# A nanobody against RaiA

The target was ribosome-associated translation inhibitor RaiA from Lentisphaerota.

Target sequence: MDIIVSARHFDLSEALKVQAENAAHAALDDLTLKISSVRVVLDIQKNVHKADVVVAIKNNLVSASAETVGDMNKSIVDALDKAGVQARKYLEKKQDHRDRDSIKEDAPAAE

Starting nanobody, numbered sequentially along its chain: QVQLVESGGGLVQPGRSLRLSCAASGYTISSSLMAWYRQAPGKQRELVASILDEDFIVYADSVKGRFTISRDNGKNTVYLQMNSLKPEDTAVYYCNVNLKDYWGQGTQVTVSS

Backbone model:
Amino acid sequence: MDIIVSARHFDLSEALKVQAENAAHAALDDLTLKISSVRVVLDIQKNVHKADVVVAIKNNLVSASAETVGDMNKSIVDALDKAGVQARKYLEKKQDHRDRDSIKEDAPAAE
Amino acid sequence: QVQLVESGGGLVQPGRSLRLSCAASGYTISSSLMAWYRQAPGKQRELVASILDEDFIVYADSVKGRFTISRDNGKNTVYLQMNSLKPEDTAVYYCNVNLKDYWGQGTQVTVSS
């Protein structure tokens, strides 16, 4: 599973990159054979610390985001935990065969 | 308000190419996750390709090596170059931004001999 971390509007430190990578492993490692890539985009505007996560899982995408005032680590952990929940729901639904009215849940169910 | 307009579809023979366009207005796509989805009659809408930047480009297995997604930020437009088209590629193709639950009319692609 490839994890790509980047930042907008600030310089990404090695420490923060490692924190984001560790949080991705904690949230997603049990799905690693099904996940091709994880994109984590971090952003700071004023005092809002935002993490956006996109996960490529089989032939689908899931996404989640979280933001805090000044606590980027919490934003990262929360966004990745939400993305993990969405990824697991997608995999469970794919096994369930109840799929004809659920395109929204297959692709864009962010948050 | 966001408007996404898909175009470039048509009826073509197997093995031919088409280029789809998605023009965005009311929204700047340069830092957005852009995606193409398709829906065949009686099937669910499925991901075809997506692009966030040069480091995050995703293709469905069924189109890898045949389709190429790209973005022109100057024209605020996303493209899908579809080569070596097969009858199974027949569908309505939709453009999407940031995985939002917003869908336009799409553009019909029909591959038939």

Every structure and binding effect described here, however plausible, was predicted rather than measured.

## Contacts across the three CDRs

The first trial combined the nanobody changes Val58→Ala in CDR2 and Leu99→Ile in CDR3, and the pair was expected to hurt binding badly. Val58 had rested on the target's Ala56, and Leu99 on its Leu61, Val62 and Pro108. The variant had no reliable pose. Shortening one hydrophobic side chain and reshaping another may have loosened the fit, but their effects could not be separated.

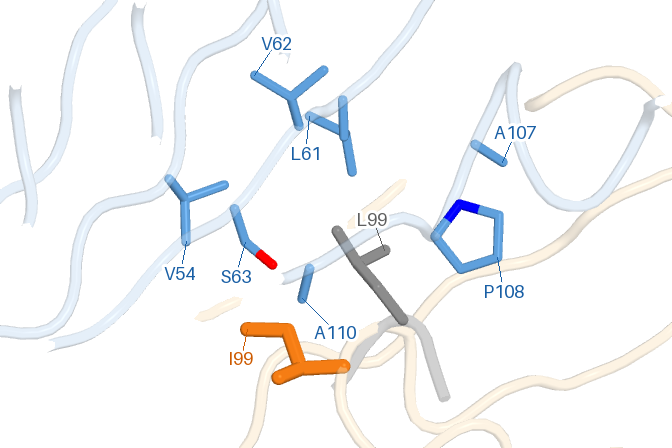
Leu99→Ile, laid onto the earlier pose near Leu61, Val62 and Pro108, with the old side chain gray, the new one orange and target residues blue. Only one of the repeated predictions is pictured each time, with dashes for its possible hydrogen bonds; the discussion ignores those that don't recur across predictions.

The next trial made Ser31→Glu and Ser32→Ala in CDR1, which together were expected to help. Ser31 had hydrogen-bonded to the target's Arg8 through its backbone. Glutamate lay against that arginine and formed a salt bridge, while neither residue at position 32 made steady contact. The charge pairing was a plausible explanation, though the changes came together. Both were carried forward.

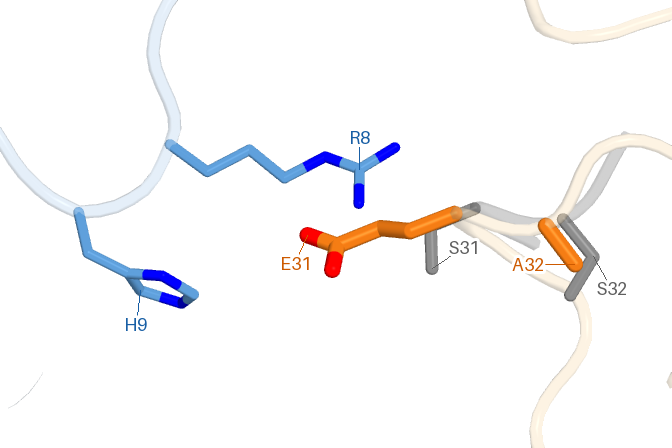
Ser31→Glu and Ser32→Ala, with the target's Arg8 and His9.

Asp55→Gly, in CDR2, was expected to hurt. Both residues only grazed the target's Ile4 and Arg39, so the contacts did not explain the loss. The aspartate stayed.

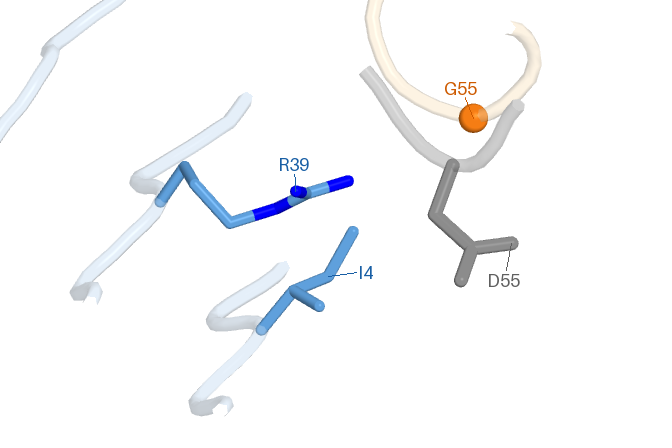
Asp55→Gly, with the target's Ile4 and Arg39.

In CDR3, Asn98→Pro was expected to help. Asparagine had merely brushed the target's Ser63, whereas proline packed against its Leu61. The nanobody shifted: its Leu47 and Leu99 left that leucine, Leu99 reached the target's Asp52, and the nanobody's Asp61 formed a salt bridge with the target's Lys58. Proline's nonpolar ring probably suited this surface and may have stiffened the loop. This became the best design so far.

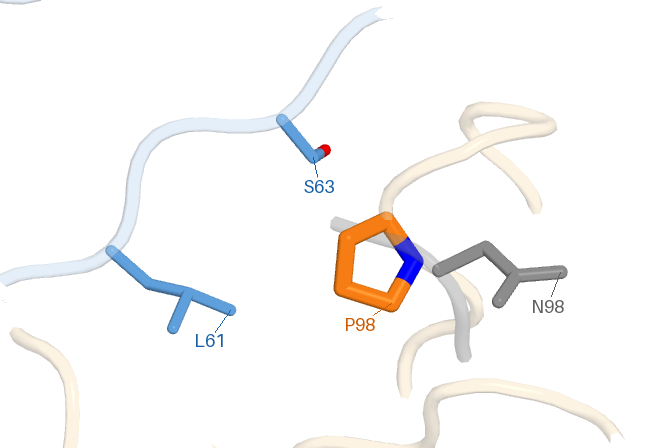
Asn98→Pro, with the target's Leu61 and Ser63.

## The side facing the target's arginines

With Leu52→Gln in CDR2, the change was expected to hurt considerably. Leucine had packed on the target's Arg39, but glutamine made only glancing contact there and with Arg8, Val41 and Val54. The pose moved, gaining framework hydrogen bonds but losing the salt bridge to the target's Lys58 and the nanobody's Phe56 contact with the target's Leu61. Arginine has a long hydrocarbon stem, which leucine probably covered better than a polar amide could.

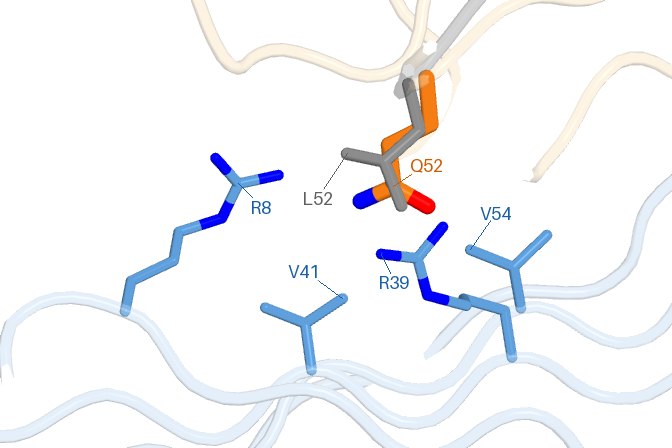
Leu52→Gln, with the target's Arg8, Arg39, Val41 and Val54.

Reversing a CDR1 charge with Glu31→Lys was expected to hurt. Lysine kept the backbone hydrogen bond and the packing with the target's Arg8, but could not form the salt bridge. Since this change came alone, it supported the idea that a negative charge suited the position.

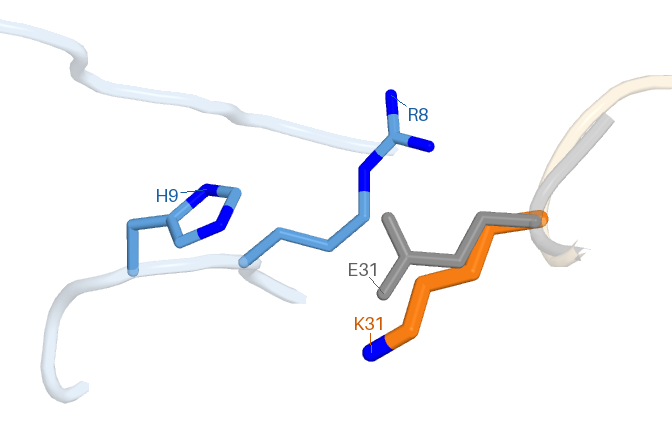
Glu31→Lys, with the target's Arg8 and His9.

Leu52→Pro was expected to hurt severely. The leucine that had rested on the target's Arg39 was gone, and no dependable pose emerged. Proline has less reach and restricts the backbone, either of which could have disturbed CDR2.

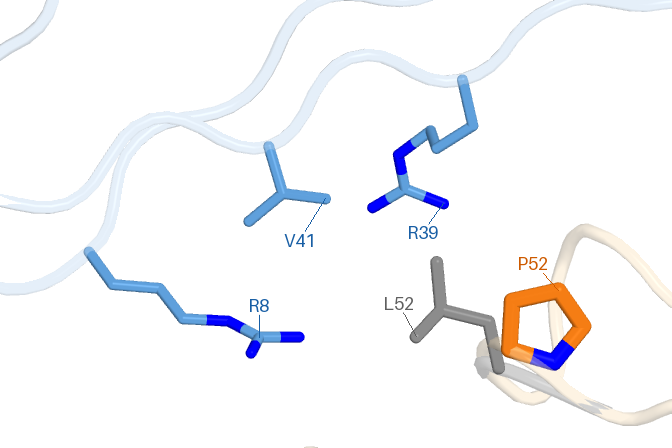
Leu52→Pro, laid onto the earlier pose near the target's Arg8, Arg39 and Val41.

## The loops against the target's strands

The CDR3 change Leu99→Tyr was expected to hurt. Leucine had contacted the target's Asp52, Ser63 and Ala64, and tyrosine traded Ala64 for Val53. As the nanobody shifted, its framework gained hydrogen bonds, but its Leu33 and Phe56 lost the target's Leu61, and the salt bridge to the target's Lys58 broke. The larger ring apparently fitted only with some rearrangement.

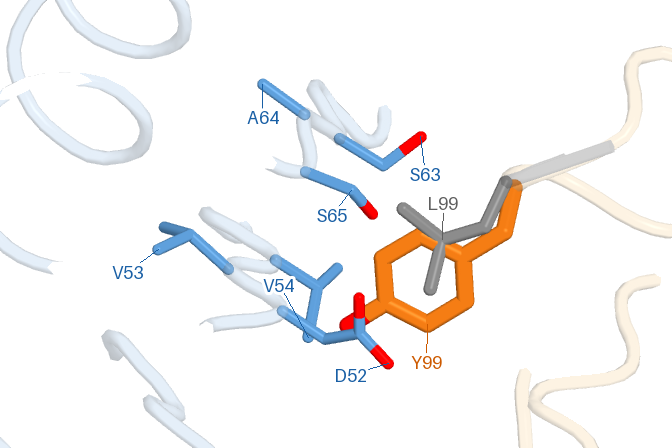
Leu99→Tyr, with the target's Asp52, Val53, Ser63 and Ala64.

Another trial paired Glu31→Ser with Val58→Phe, and this was expected to hurt a great deal. Glu31 had formed the salt bridge with the target's Arg8, while Val58 by then only skimmed the target's Ala56. The variant's placement was uncertain. The missing charge, the added bulk or both could have been responsible.

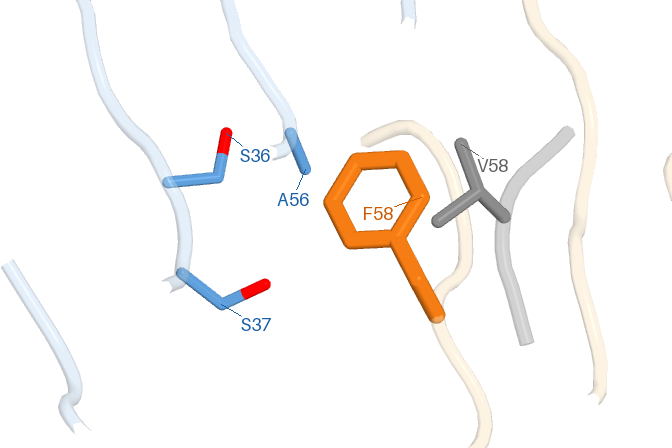
Val58→Phe, with the target's Ser36, Ser37 and Ala56.

Together, Leu33→Arg in CDR1 and Leu99→Asp in CDR3 were expected to hurt heavily. Leu33 had lain on the target's Val54 and Leu61, and Leu99 on its Asp52, Ser63 and Ala64. No trustworthy pose remained. In the old arrangement, arginine would have faced a hydrophobic patch and aspartate another acid, so either might have been costly.

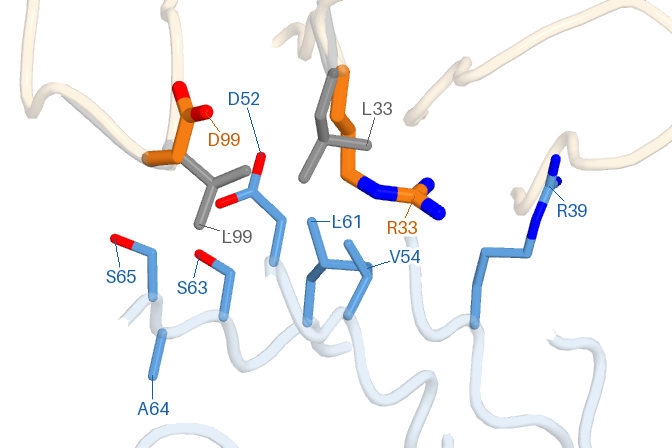
Leu33→Arg and Leu99→Asp, laid onto the earlier pose near the target's Arg39, Asp52, Val54 and Leu61.

Leu52→Ile was expected to hurt greatly. Isoleucine still packed on the target's Arg39 and also reached its Val54. Elsewhere, however, the nanobody's Phe56 lost the target's Leu61, and the salt bridge to the target's Lys58 disappeared. The local contacts did not account for so large a drop. With glutamine and proline also faring poorly, the position seemed to need leucine's particular shape as well as its hydrophobicity.

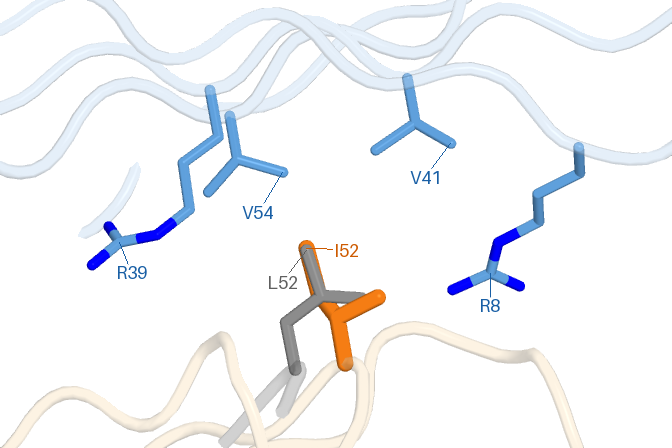
Leu52→Ile, with the target's Arg8, Arg39, Val41 and Val54.

For Pro98→Gln, the change was expected to hurt sharply. Proline had sat against the target's Leu61, and with glutamine the complex could not be modelled reliably. Both amides seen here, asparagine and glutamine, did worse than proline, consistent with a preference for its compact, rigid ring.

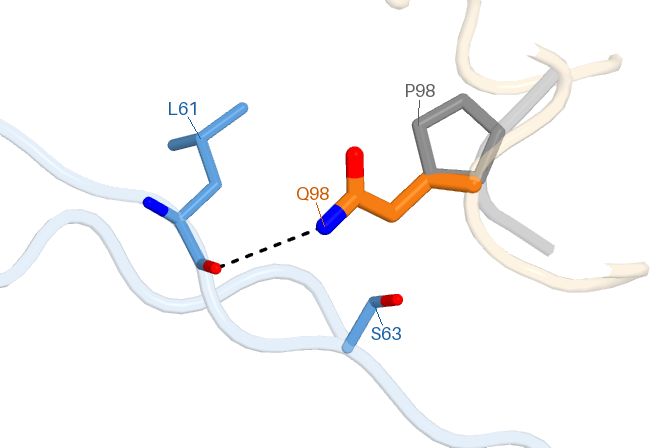
Pro98→Gln, with the target's Leu61 and Ser63.

The combination of Glu31→Thr and Leu52→Arg was expected to hurt badly. It removed the acid paired with the target's Arg8 and put a positive charge where leucine had met the target's Arg39. No convincing pose was found. Charge repulsion was plausible, but both positions had already proved sensitive, and neither change could be singled out.

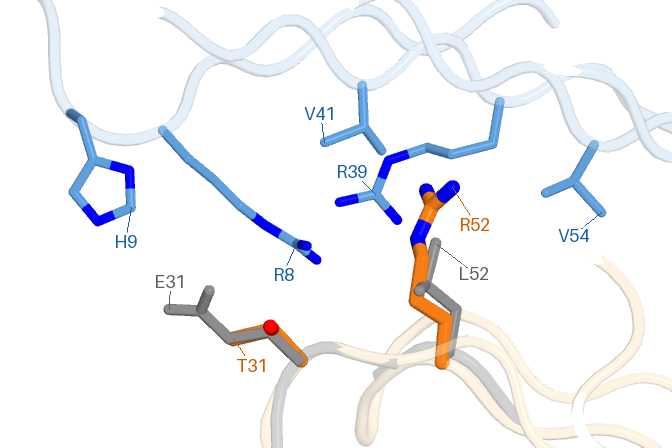
Glu31→Thr and Leu52→Arg, laid onto the earlier pose near the target's Arg8 and Arg39.

## Around the target's Val54 and Leu61

Leu33→Phe, in CDR1, was expected to help. Leucine had touched the target's Val54 and Leu61, while phenylalanine spread across Arg39, Val41 and Val54. A broad ring plausibly suited this surface of valines and an arginine stem. The pose shifted, and the framework's Tyr37 hydrogen-bonded to the target's Asn60 and the backbone of its Leu61, while the framework's Leu47 made a backbone hydrogen bond with the target's Asn59.

The nanobody's Phe56 lost the target's Leu61, and its Asp61 lost its bonds to the target's Lys58 and Asn59. Similar exchanges had accompanied poorer variants, so the ring's own packing was the likelier source of the gain. This became the best design so far.

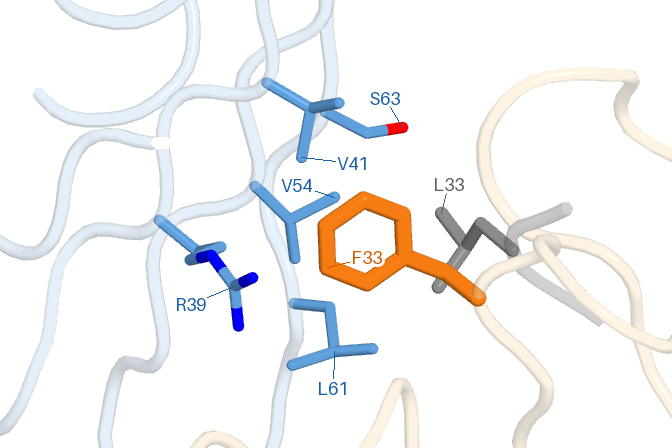
Leu33→Phe, with the target's Arg39, Val41, Val54 and Leu61.

Ala35→Leu in CDR1 came with Asp101→Gln in CDR3, and the two were expected to hurt substantially. Ala35 had been in faint contact with the target's Leu61, and Asp101 had no steady partner. The variant lacked a reliable pose. Crowding at position 35 or an altered CDR3 shape was possible, but the contacts gave little to go on.

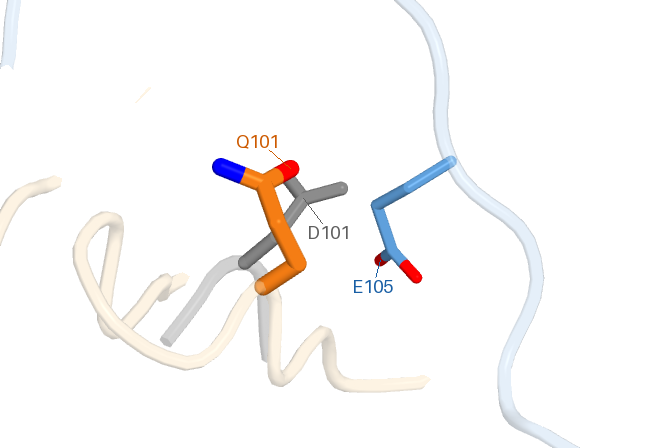
Asp101→Gln, laid onto the earlier pose near the target's Glu105.

Leu99→Thr was expected to hurt severely. Leucine now covered the target's Asp52, Val54, Ser63 and Ala64, and with threonine the pose became uncertain. A shorter, more polar side chain probably could not span that patch. Given the tyrosine result, the site appeared to favor a medium-sized hydrophobic residue.

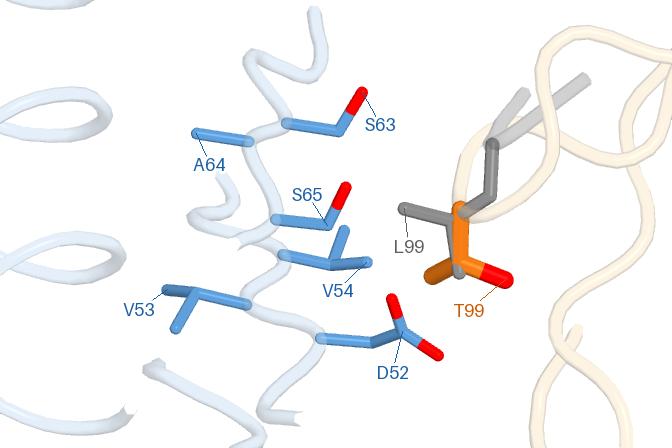
Leu99→Thr, with the target's Asp52, Val54, Ser63 and Ala64.

At the base of CDR2, Ser50→Leu was expected to hurt. Both side chains packed on the target's Leu61, but the pose moved and the nanobody's Tyr37 lost its hydrogen bond to that residue's backbone. The extra bulk may have pushed the partners out of alignment.

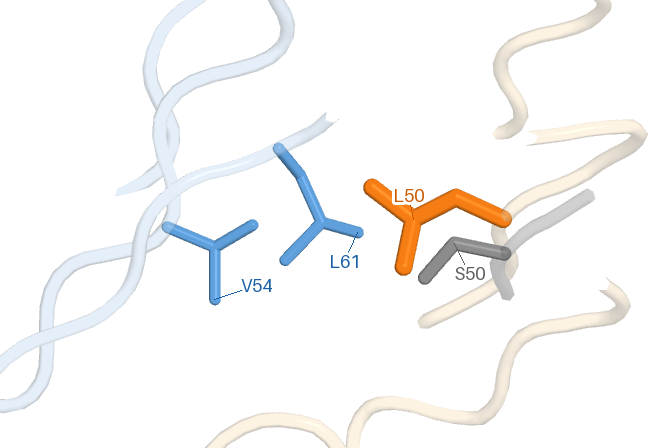
Ser50→Leu, with the target's Val54 and Leu61.

Making Phe56→Tyr in CDR2 together with Leu99→Phe was expected to hurt a great deal. Phe56 had rested on the target's Arg39 and Val54, and Leu99 on the patch from its Asp52 to Ala64. No dependable pose resulted. A ring at position 99 had been unfavorable before, but the added hydroxyl at position 56 could also have contributed.

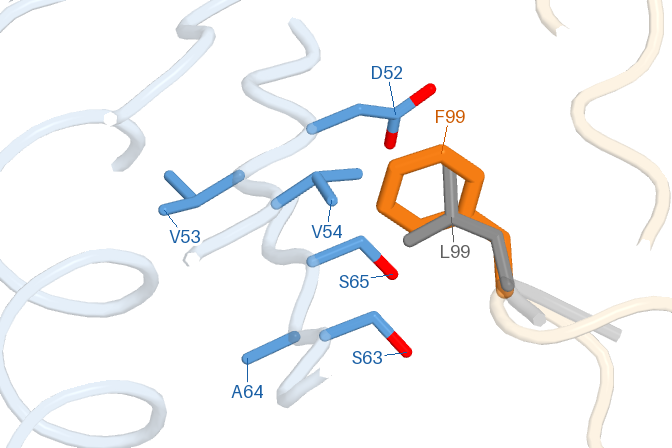
Leu99→Phe, with the target's Asp52, Val54, Ser63 and Ala64.

## The interface as a whole

The best design overall carried Ser31→Glu, Ser32→Ala, Leu33→Phe and Asn98→Pro. It had a confidently modelled interface and was expected to bind far better than the starting nanobody.

Final sequence: QVQLVESGGGLVQPGRSLRLSCAASGYTISEAFMAWYRQAPGKQRELVASILDEDFIVYADSVKGRFTISRDNGKNTVYLQMNSLKPEDTAVYYCNVPLKDYWGQGTQVTVSS

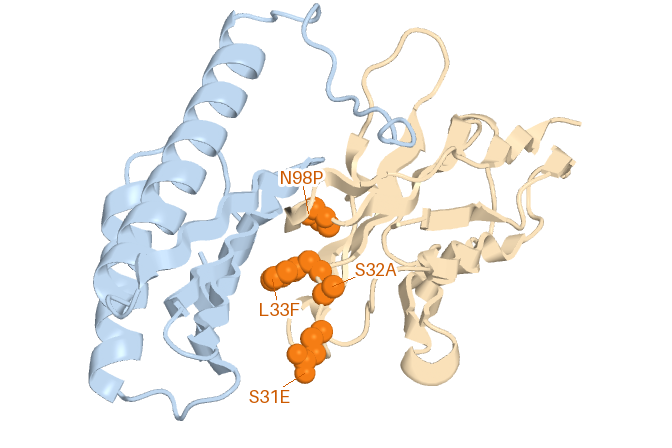
The final complex, with the target pale blue, the nanobody pale orange and the side chains that differ from the start as orange spheres.

The predictions favored a binder that covered the target's strands with closely fitted hydrophobic side chains. That meant phenylalanine at nanobody position 33 over the target's Arg39, Val41 and Val54, and leucine at 52 against its Arg39. It also meant proline at 98 on the target's Leu61, and leucine at 99 across its Asp52, Val54, Ser63 and Ala64. The nanobody's Phe56 and Val58 added packing, although neither was changed alone.

Around that core, the predictions favored an acid at position 31 for the target's Arg8, aspartate over glycine at 55, and a small residue at 50. The nanobody's Asp53 paired with the target's Arg39, and its Tyr37 and Leu47 held the target's stretch from Asn59 to Leu61, but those positions went untested. So did its Lys100, which sat near the like-charged Lys50 of the target.

The changes to avoid, by these predictions, were a positive charge facing the target's Arg8, polar replacements at nanobody positions 52, 98 and 99, and extra bulk at 50 or 99. Shape seemed to matter as much as chemistry, since even isoleucine at 52 was expected to be a poor substitute for leucine.